Designing an antibody Fv against a MarR family regulator

The target is a MarR family transcriptional regulator from Paenibacillaceae, with this sequence: METKEIVFRQLTAVIASAHQLHYEMLKDVPLDDLTPLQYEIMEFLWVKQPQTLSQISECKGISMPNTSREIKRLSELGFCQKLEDREDRRKQHIHLTELGEKRMSAVFDHMREHFYRRIRGIPEDKLGEVSAAMALLESTILRV

The binder pairs heavy (HC) and light (LC) variable domains, each numbered sequentially, and starts as: VH: EVQLVESGGGLVKPGGSLKLSCAASGFTFSDYWMSWVRQTPEKRLEWVAMIRRYGTVTYYPDSVKGRFTISRDNAKNTLYLQMSSLRSEDTAMYYCARNKNTHYFGYWGQGTLVTVSS VL: DIQMTQSPASQSASLGESVTITCLASQTVSDEVAWYQQKPGKSPQLLIYADDELADGVPSRFSGSGSGTKFSFKISSLQAEDFVSYYCQQNYLFLATFGGGTKLEIK

The predicted pose of the binder on its target:
């Protein structure tokens, strides 16, 4: 079997496992007030804020009208807002509010606790190997 | 117009504690992540702490984790760095910095000198 | 931690020349290298962010480039005020590290 095919099969398996792990880390977190798409936007902002509407649209693979609609709904819920500082005024940038940050901080604390329990039996040197593998993936097949 | 003014530096013995302050003006303080960055006598730059807009999340390198605490008071437009268990290698000029796009240090104060010496 | 190896540590050049400073990351850093200038007795100032974006008010003779592990900073047509120190910076996973610096001296 060619290396290209091996890597492709490994990637698809890793994607499926990563989705399952993400679900397991979140299943006990109360998110009933957010649609799945709204949660994904909040999670993206937590990691990469501030972002323009077009950056969110491109990253999440949703149309600009749908992106604008969901950002408006999140703003009405008090979770995100436009950046107010006049210095960065070339495009409207979206960031989390204090309420949005507290919400996502609690979500990520829960996910971190789950992740730490999951890796508890893994030796430090093995975690170092995992970290190096993730960096390699980011530099090659996951580079966007 | 953006101004960051650090204070609270001084001479302290190893094992001691010190609290730095940074007064911010000329911008909406709560819109920005803030950081502390130090410059050693050898002129090396070292990031030492970062805090999100509302103080709910903080970041530290291993060299200071557990010894330094960054905090902010958005009502007073003030950033803080509480340092404890100070070591001689903590001797540096400490700069308050306003983050740009969360990843960069866009504006820097004038610095406050911390000297840790027996 | 990601090490940033900056070279050269010092360089001499004449007015009107161009210089290039290089930073090598110990592993791939996501898209986020910045360059800072520091004049003697002053705090650092951001010049370049996101590899190649000029900070507000920075002259176009400054430029940045690079990807992956190798990043370059160039000053075209050196002016007297450019003979100061320069630092690169990455912040992969919110853990910022700086290069060791380059002091640029007039020949």
């Amino acid at each position: 079997m060619e290396t290209k095919e091996i890597v492709f099969r490994q990637l698809t398996a890793v994607i499926a496992s990563a989705h399952q792990l993400h679900y397991e880390m979140l299943k006990d977190v109360p998110l009933d007030d957010l649609t799945p798409l709204q949660y994904e936007i909040m999670e993206f902002l937590w990691v990469k804020q501030p972002q323009t509407l077009s950056q969110i649209s491109e990253c999440k693979g949703i149309s600009m009208p749908n992106t604008s609609r969901e950002i408006k709904r999140l703003s009405e819920l008090g979770f995100c807002q436009k950046l107010e500082d006049r210095e960065d005024r070339r495009k409207q940038h979206i960031h989390l509010t204090e309420l949005g940050e507290k919400r996502m901080s609690a979500v990520f604390d829960h996910m971190r606790e789950h992740f730490y329990r999951r890796i508890r039996g893994i030796p430090e040197d093995k975690l170092g190997e995992v970290s190096a593998a993730m960096a390699l993936l980011e530099s090659t097949i996951l580079r966007v | 117009e953006v101004q960051l003014v650090e204070s609270g530096g001084g001479l302290v013995k190893p094992g001691g504690s010190l609290k730095l302050s940074c007064a911010a003006s000329g911008f909406t303080f709560s819109d920005y992540w803030m950081s502390w960055v130090r410059q050693t006598p050898e002129k090396r730059l070292e990031w030492v702490a970062m805090i999100r807009r509302y103080g709910t999340v903080t970041y530290y390198p291993d060299s200071v984790k557990g010894r330094f605490t960054i905090s902010r008071d958005n009502a007073k437009n003030t950033l803080y760095l509480q340092m404890s268990s100070l070591r001689s290698e903590d001797t540096a000029m400490y700069y308050c910095a306003r983050n740009k796009n969360t990843h960069y240090f866009g504006y820097w104060g004038q610095g406050t000198l911390v000297t840790v010496s027996s | 931690d990601i090490q940033m190896t900056q070279s050269p540590a010092s360089q001499s050049a004449s007015l009107g020349e161009s210089v290039t400073i290089t930073c090598l990351a110990s592993q791939t850093v996501s898209d986020e290298v910045a360059w800072y200038q520091q004049k003697p007795g002053k705090s650092p100032q951001l010049l370049i962010y996101a590899d190649d974006e000029l900070a507000d008010g920075v002259p176009s003779r400054f430029s940045g480039s690079g990807s992956g592990t190798k990043f370059s900073f160039k000053i075209s047509s050196l002016q007297a005020e450019d003979f100061v120190s320069y630092y690169c910076q990455q912040n992969y996973l919110f853990l910022a590290t700086f290069g060791g610096g380059t002091k640029l001296e007039i020949k």

The site of interest spans helices and loops, including target W46, Q49 and P50, a mixed, often acidic stretch from Q81 to S105, and E138 and S139. All structures and outcomes here are computed, and none has experimental confirmation. Each round is compared with the incumbent, the best design so far. The starting Fv has no reliable placement on the target, so its residues have no assignable contacts.

What does HC Y54D, exchanging an aromatic ring in CDR-H2 for a short acid, do to complex formation?

Prediction: Complex formation is disfavoured, and the edit is dropped. The binder remains unplaced, so contacts cannot explain why.

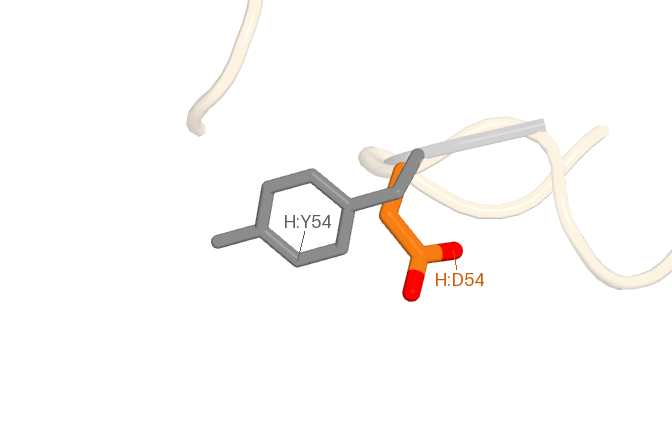
HC Y54D, with the old binder overlaid on the new pose, the old side chain gray and the new orange; target residues, blue elsewhere, are too distant to draw. The close-ups each come from a single predicted structure, whose polar contacts are dashed; the discussion ignores those that don't recur across predictions.

Is HC R52K, which keeps a positive charge in CDR-H2, a gain-of-affinity edit?

Prediction: No, computed affinity falls, and arginine stays. Charge alone may not suffice here, though the pose is too uncertain to tell.

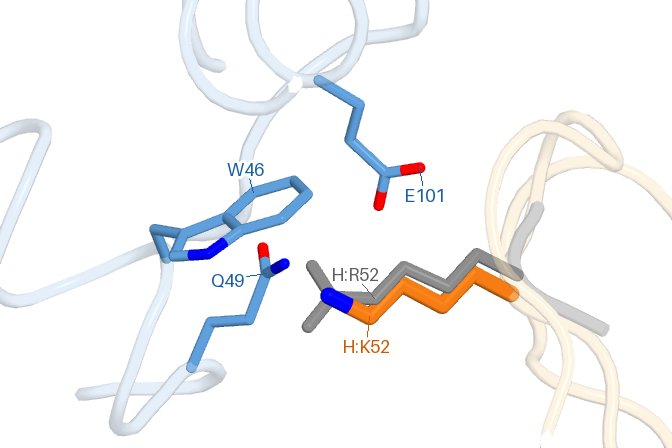
HC R52K with target W46, Q49 and E101.

Could HC T102E + LC N91S, in CDR-H3 and CDR-L3, give the binder a tighter hold?

Prediction: No, the modelled hold is looser, and the pair is discarded. No dependable pose emerges, and neither edit can be blamed alone.

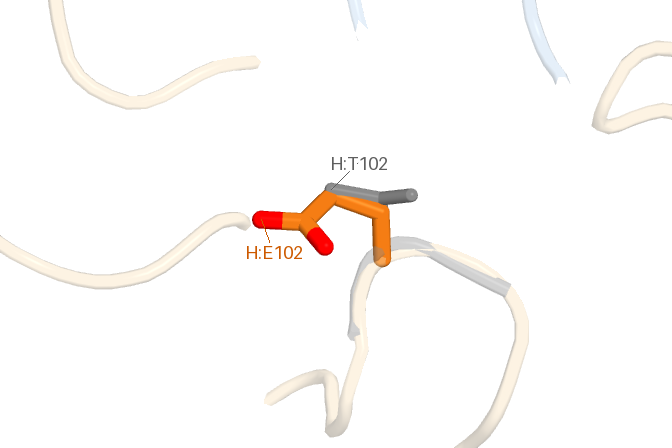
HC T102E, with the old binder overlaid on the new pose and no target residue near enough to draw.

Briefly, what of HC T56A + HC Y107D, in CDR-H2 and CDR-H3, and binding?

Prediction: They impair it, so the incumbent stands. A hydroxyl and an aromatic side chain go, but there are no trustworthy contacts to interpret.

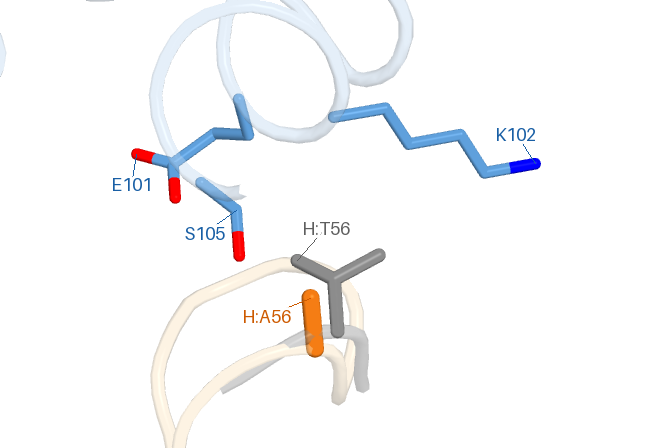
HC T56A with target E101, K102 and S105.

How does HC T56N + HC V57N, placing adjacent amides in CDR-H2, affect complex formation?

Prediction: It is disfavoured, and the starting design remains. The binder's position is still unresolved, as is the cause.

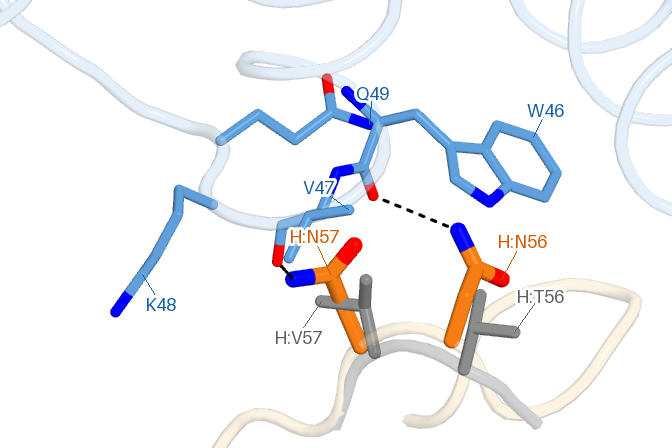
HC T56N + HC V57N with target W46, V47, K48 and Q49, the old binder overlaid on the new pose.

Does HC F27Y + HC Y32R, both in CDR-H1, bring a gain in affinity?

Prediction: No, expected affinity is about the same. The added hydroxyl and charge yield no settled pose and are not kept.

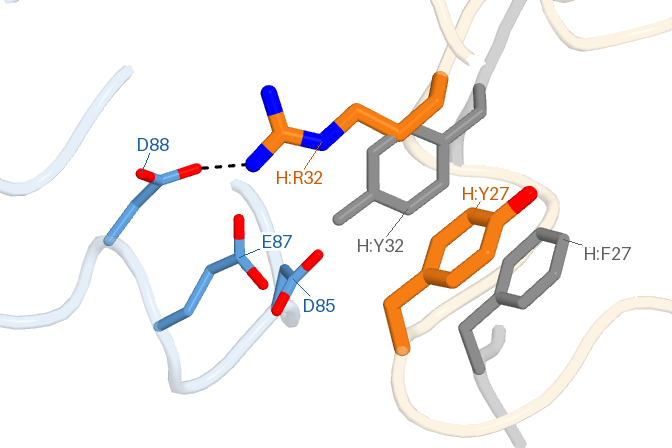
HC F27Y + HC Y32R with target D85, E87 and D88.

Could HC Y54I + LC D52N, in CDR-H2 and CDR-L2, tighten the hold?

Prediction: Yes, the modelled hold is tighter, and this becomes the incumbent. HC I54 rests against target E98, E101 and K102, while LC N52 makes no lasting contact. Isoleucine plausibly suits the hydrocarbon stems of these charged residues, whereas tyrosine may be too bulky and aspartate repelled by the glutamates. Still, the two edits are not tested apart.

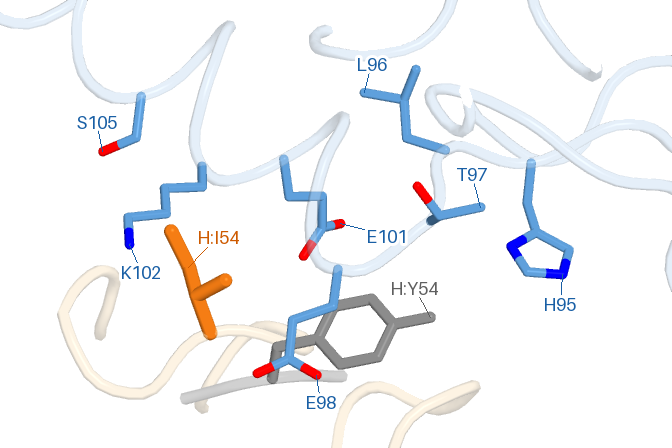
HC Y54I with nearby target residues, including E98, E101 and K102.

HC S30 in CDR-H1 grazes target E98, and LC A96 in CDR-L3 has no stable target contact. In brief, what does HC S30K + LC A96F do to binding?

Prediction: It improves binding, and both edits carry forward. HC K30 still only brushes target E98, and LC F96 finds no steady partner. Lysine may add attraction to the acidic surface, or phenylalanine may brace the loops, but the contacts do not decide.

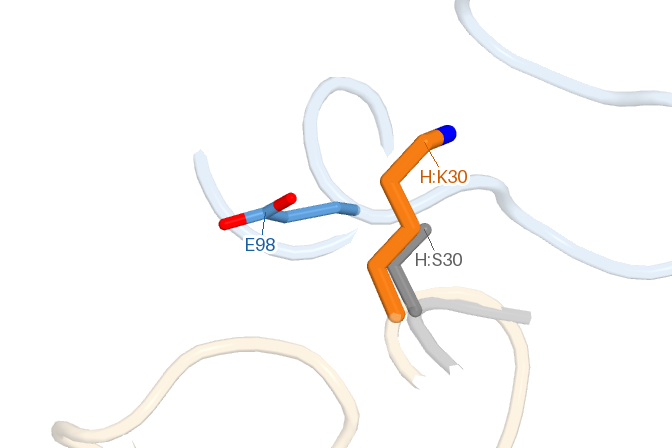
HC S30K with target E98.

HC G55 in CDR-H2 makes no persistent target contact. What follows for complex formation from HC G55D?

Prediction: It is favoured, and the edit is kept. The aspartate makes no persistent contact either, but HC R53 now lies against target L96, while HC K100 loses its salt bridge to target E87. The benefit seems indirect, perhaps because replacing flexible glycine restrains the loop.

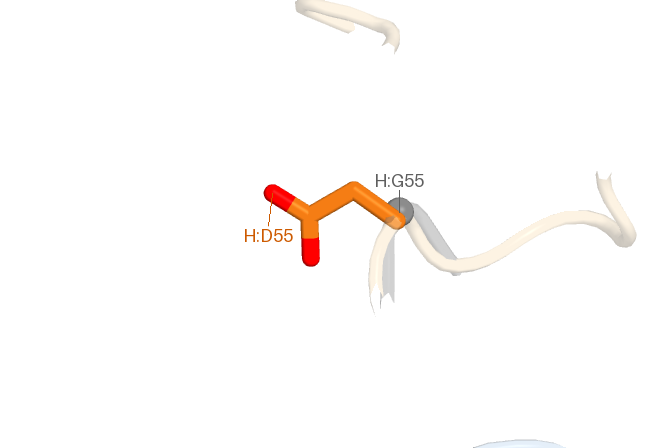
HC G55D, with no target residue near enough to draw.

HC T102 in CDR-H3 touches target Q49 and hydrogen-bonds to its backbone. Is HC T102E, now alone, a gain-of-affinity edit?

Prediction: Yes, computed affinity improves, giving a new incumbent. HC E102 gives up that bond but reaches target P50 as well as Q49. HC K100 regains its bridge to target E87, while HC R53 leaves target L96 and LC D31 loses a bridge to target R143. The longer side chain may fit this loop better. Its earlier loss came with LC N91S on an unplaced binder, so context probably matters.

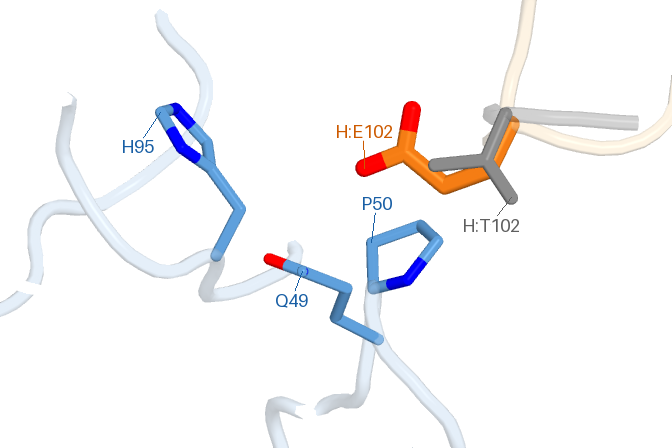
HC T102E with target Q49, P50 and H95.

HC H103 in CDR-H3 just reaches target Q49, and LC D31 in CDR-L1 now lacks a steady partner. Could HC H103T + LC D31N give a tighter hold?

Prediction: No, the expected hold stays similar, and the incumbent remains. Neither new residue engages the target consistently, which may explain the indifference, although HC R53 recovers target L96.

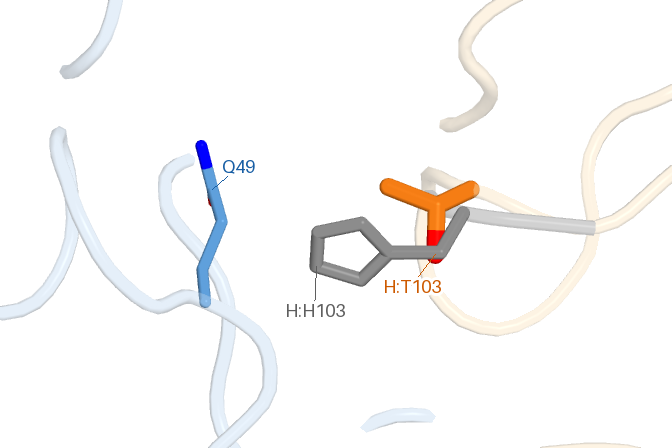
HC H103T with target Q49.

HC T56 in CDR-H2 skims target S105, and LC D31 remains unengaged. Briefly, what of HC T56S + LC D31N and binding?

Prediction: They improve it, and both are adopted. Neither new residue holds a target contact, but others shift. HC D31 trades a hydrogen bond to target Q81 for packing against L83. HC R53 moves its packing from target H95 to L96, and HC E102 leaves target P50 and hydrogen-bonds to H95. Serine may let the loop settle by keeping a hydroxyl that alanine and asparagine lack, but all three come in paired edits, so credit is uncertain.

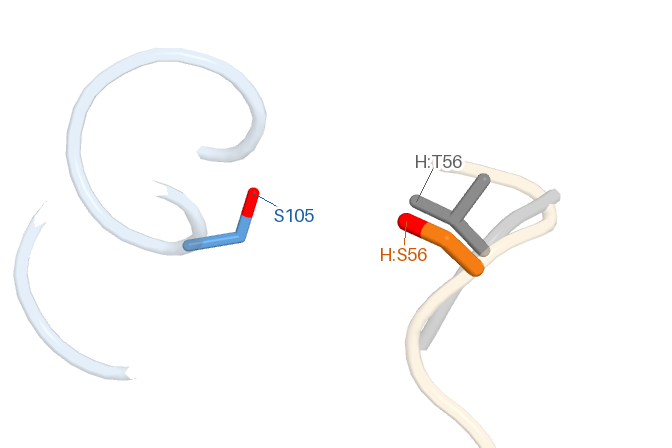
HC T56S with target S105.

In CDR-H2, HC R53 hydrogen-bonds to target Q49, H95 and the L96 backbone, lies along L96 to E98, and meets E101 through packing, a backbone hydrogen bond and a salt bridge. HC I54 touches target E98, E101 and K102. How does HC R53V + HC I54F affect complex formation?

Prediction: It is disfavoured, and the pair is rejected. HC V53 merely touches target E98 and E101. HC F54 contacts target E101, K102 and S105, with a backbone hydrogen bond to E101. HC R52 takes over the salt bridge, but HC N74 loses target E98 and LC Y49 loses target E87. Dismantling the arginine's polar network is the likely cost, though phenylalanine's bulk may contribute.

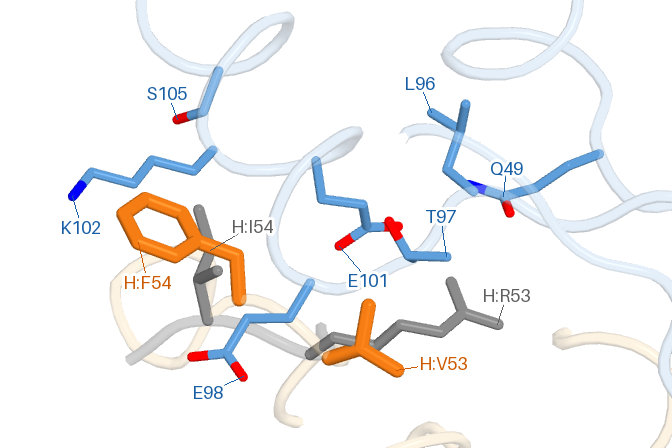
HC R53V + HC I54F with target Q49, L96, T97, E98, E101, K102 and S105.

HC D31 in CDR-H1 sits against target Q81 and L83. Is HC D31V a gain-of-affinity edit?

Prediction: No, computed affinity drops sharply, and aspartate stays. Valine keeps only target L83. HC W33 and the HC R53 backbone lose hydrogen bonds to target E101, and HC R53 also leaves target E98. The aspartate may therefore help position neighbouring parts of the interface.

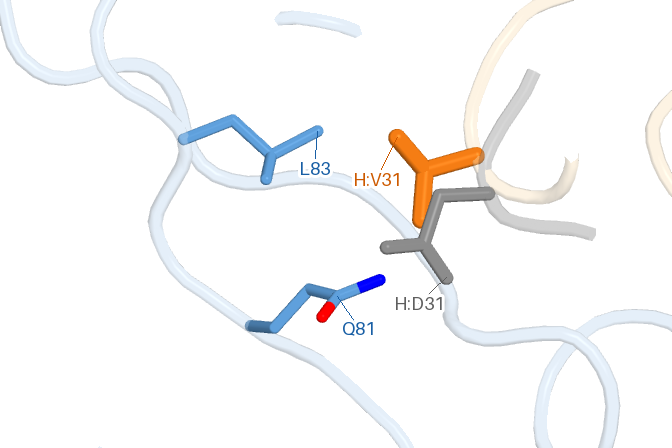
HC D31V with target Q81 and L83.

LC Y92 in CDR-L3 touches and hydrogen-bonds to target E138. Could LC Y92R tighten the hold?

Prediction: No, the modelled hold is similar, and tyrosine is retained. Arginine forms a salt bridge with target E138, apparently an even trade for the tyrosine's contacts.

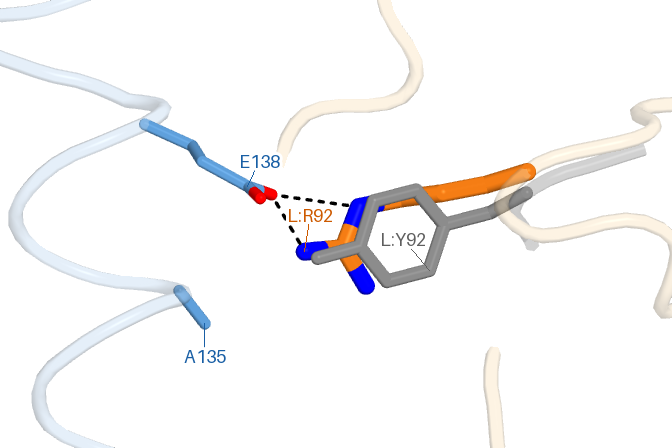
LC Y92R with target A135 and E138.

The best design overall carries HC S30K + Y54I + G55D + T56S + T102E and LC D31N + D52N + A96F. It has a confidently modelled interface and is predicted to bind far better than the start: VH: EVQLVESGGGLVKPGGSLKLSCAASGFTFKDYWMSWVRQTPEKRLEWVAMIRRIDSVTYYPDSVKGRFTISRDNAKNTLYLQMSSLRSEDTAMYYCARNKNEHYFGYWGQGTLVTVSS VL: DIQMTQSPASQSASLGESVTITCLASQTVSNEVAWYQQKPGKSPQLLIYADNELADGVPSRFSGSGSGTKFSFKISSLQAEDFVSYYCQQNYLFLFTFGGGTKLEIK

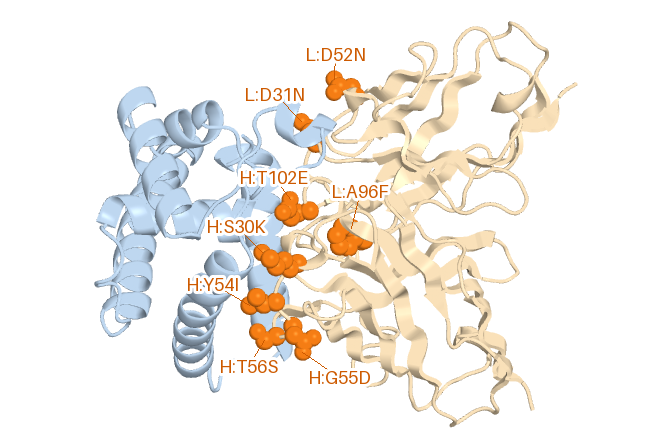
The final complex, with the target pale blue, the binder pale orange and side chains changed from the start as orange spheres.

What, then, does this target want? The predictions favour an interface centred on CDR-H2: arginine at HC 53 to link target Q49, H95, L96 and E101, and an aliphatic side chain at HC 54 against target E98, E101 and K102. They favour aspartate at HC 31 and HC 55 and, in this setting, glutamate at HC 102.

Around that centre, the modelled interface pairs HC R98 and K100 with target D85, HC K100 with target E87, and LC E53 and D56 with target K91 and R86, respectively, though no edit tests these positions. Tyrosine and arginine serve about equally at LC 92. The predictions argue most strongly against valine at HC 31, and also against HC R53V + HC I54F and, in the starting design, lysine at HC 52 or aspartate at HC 54.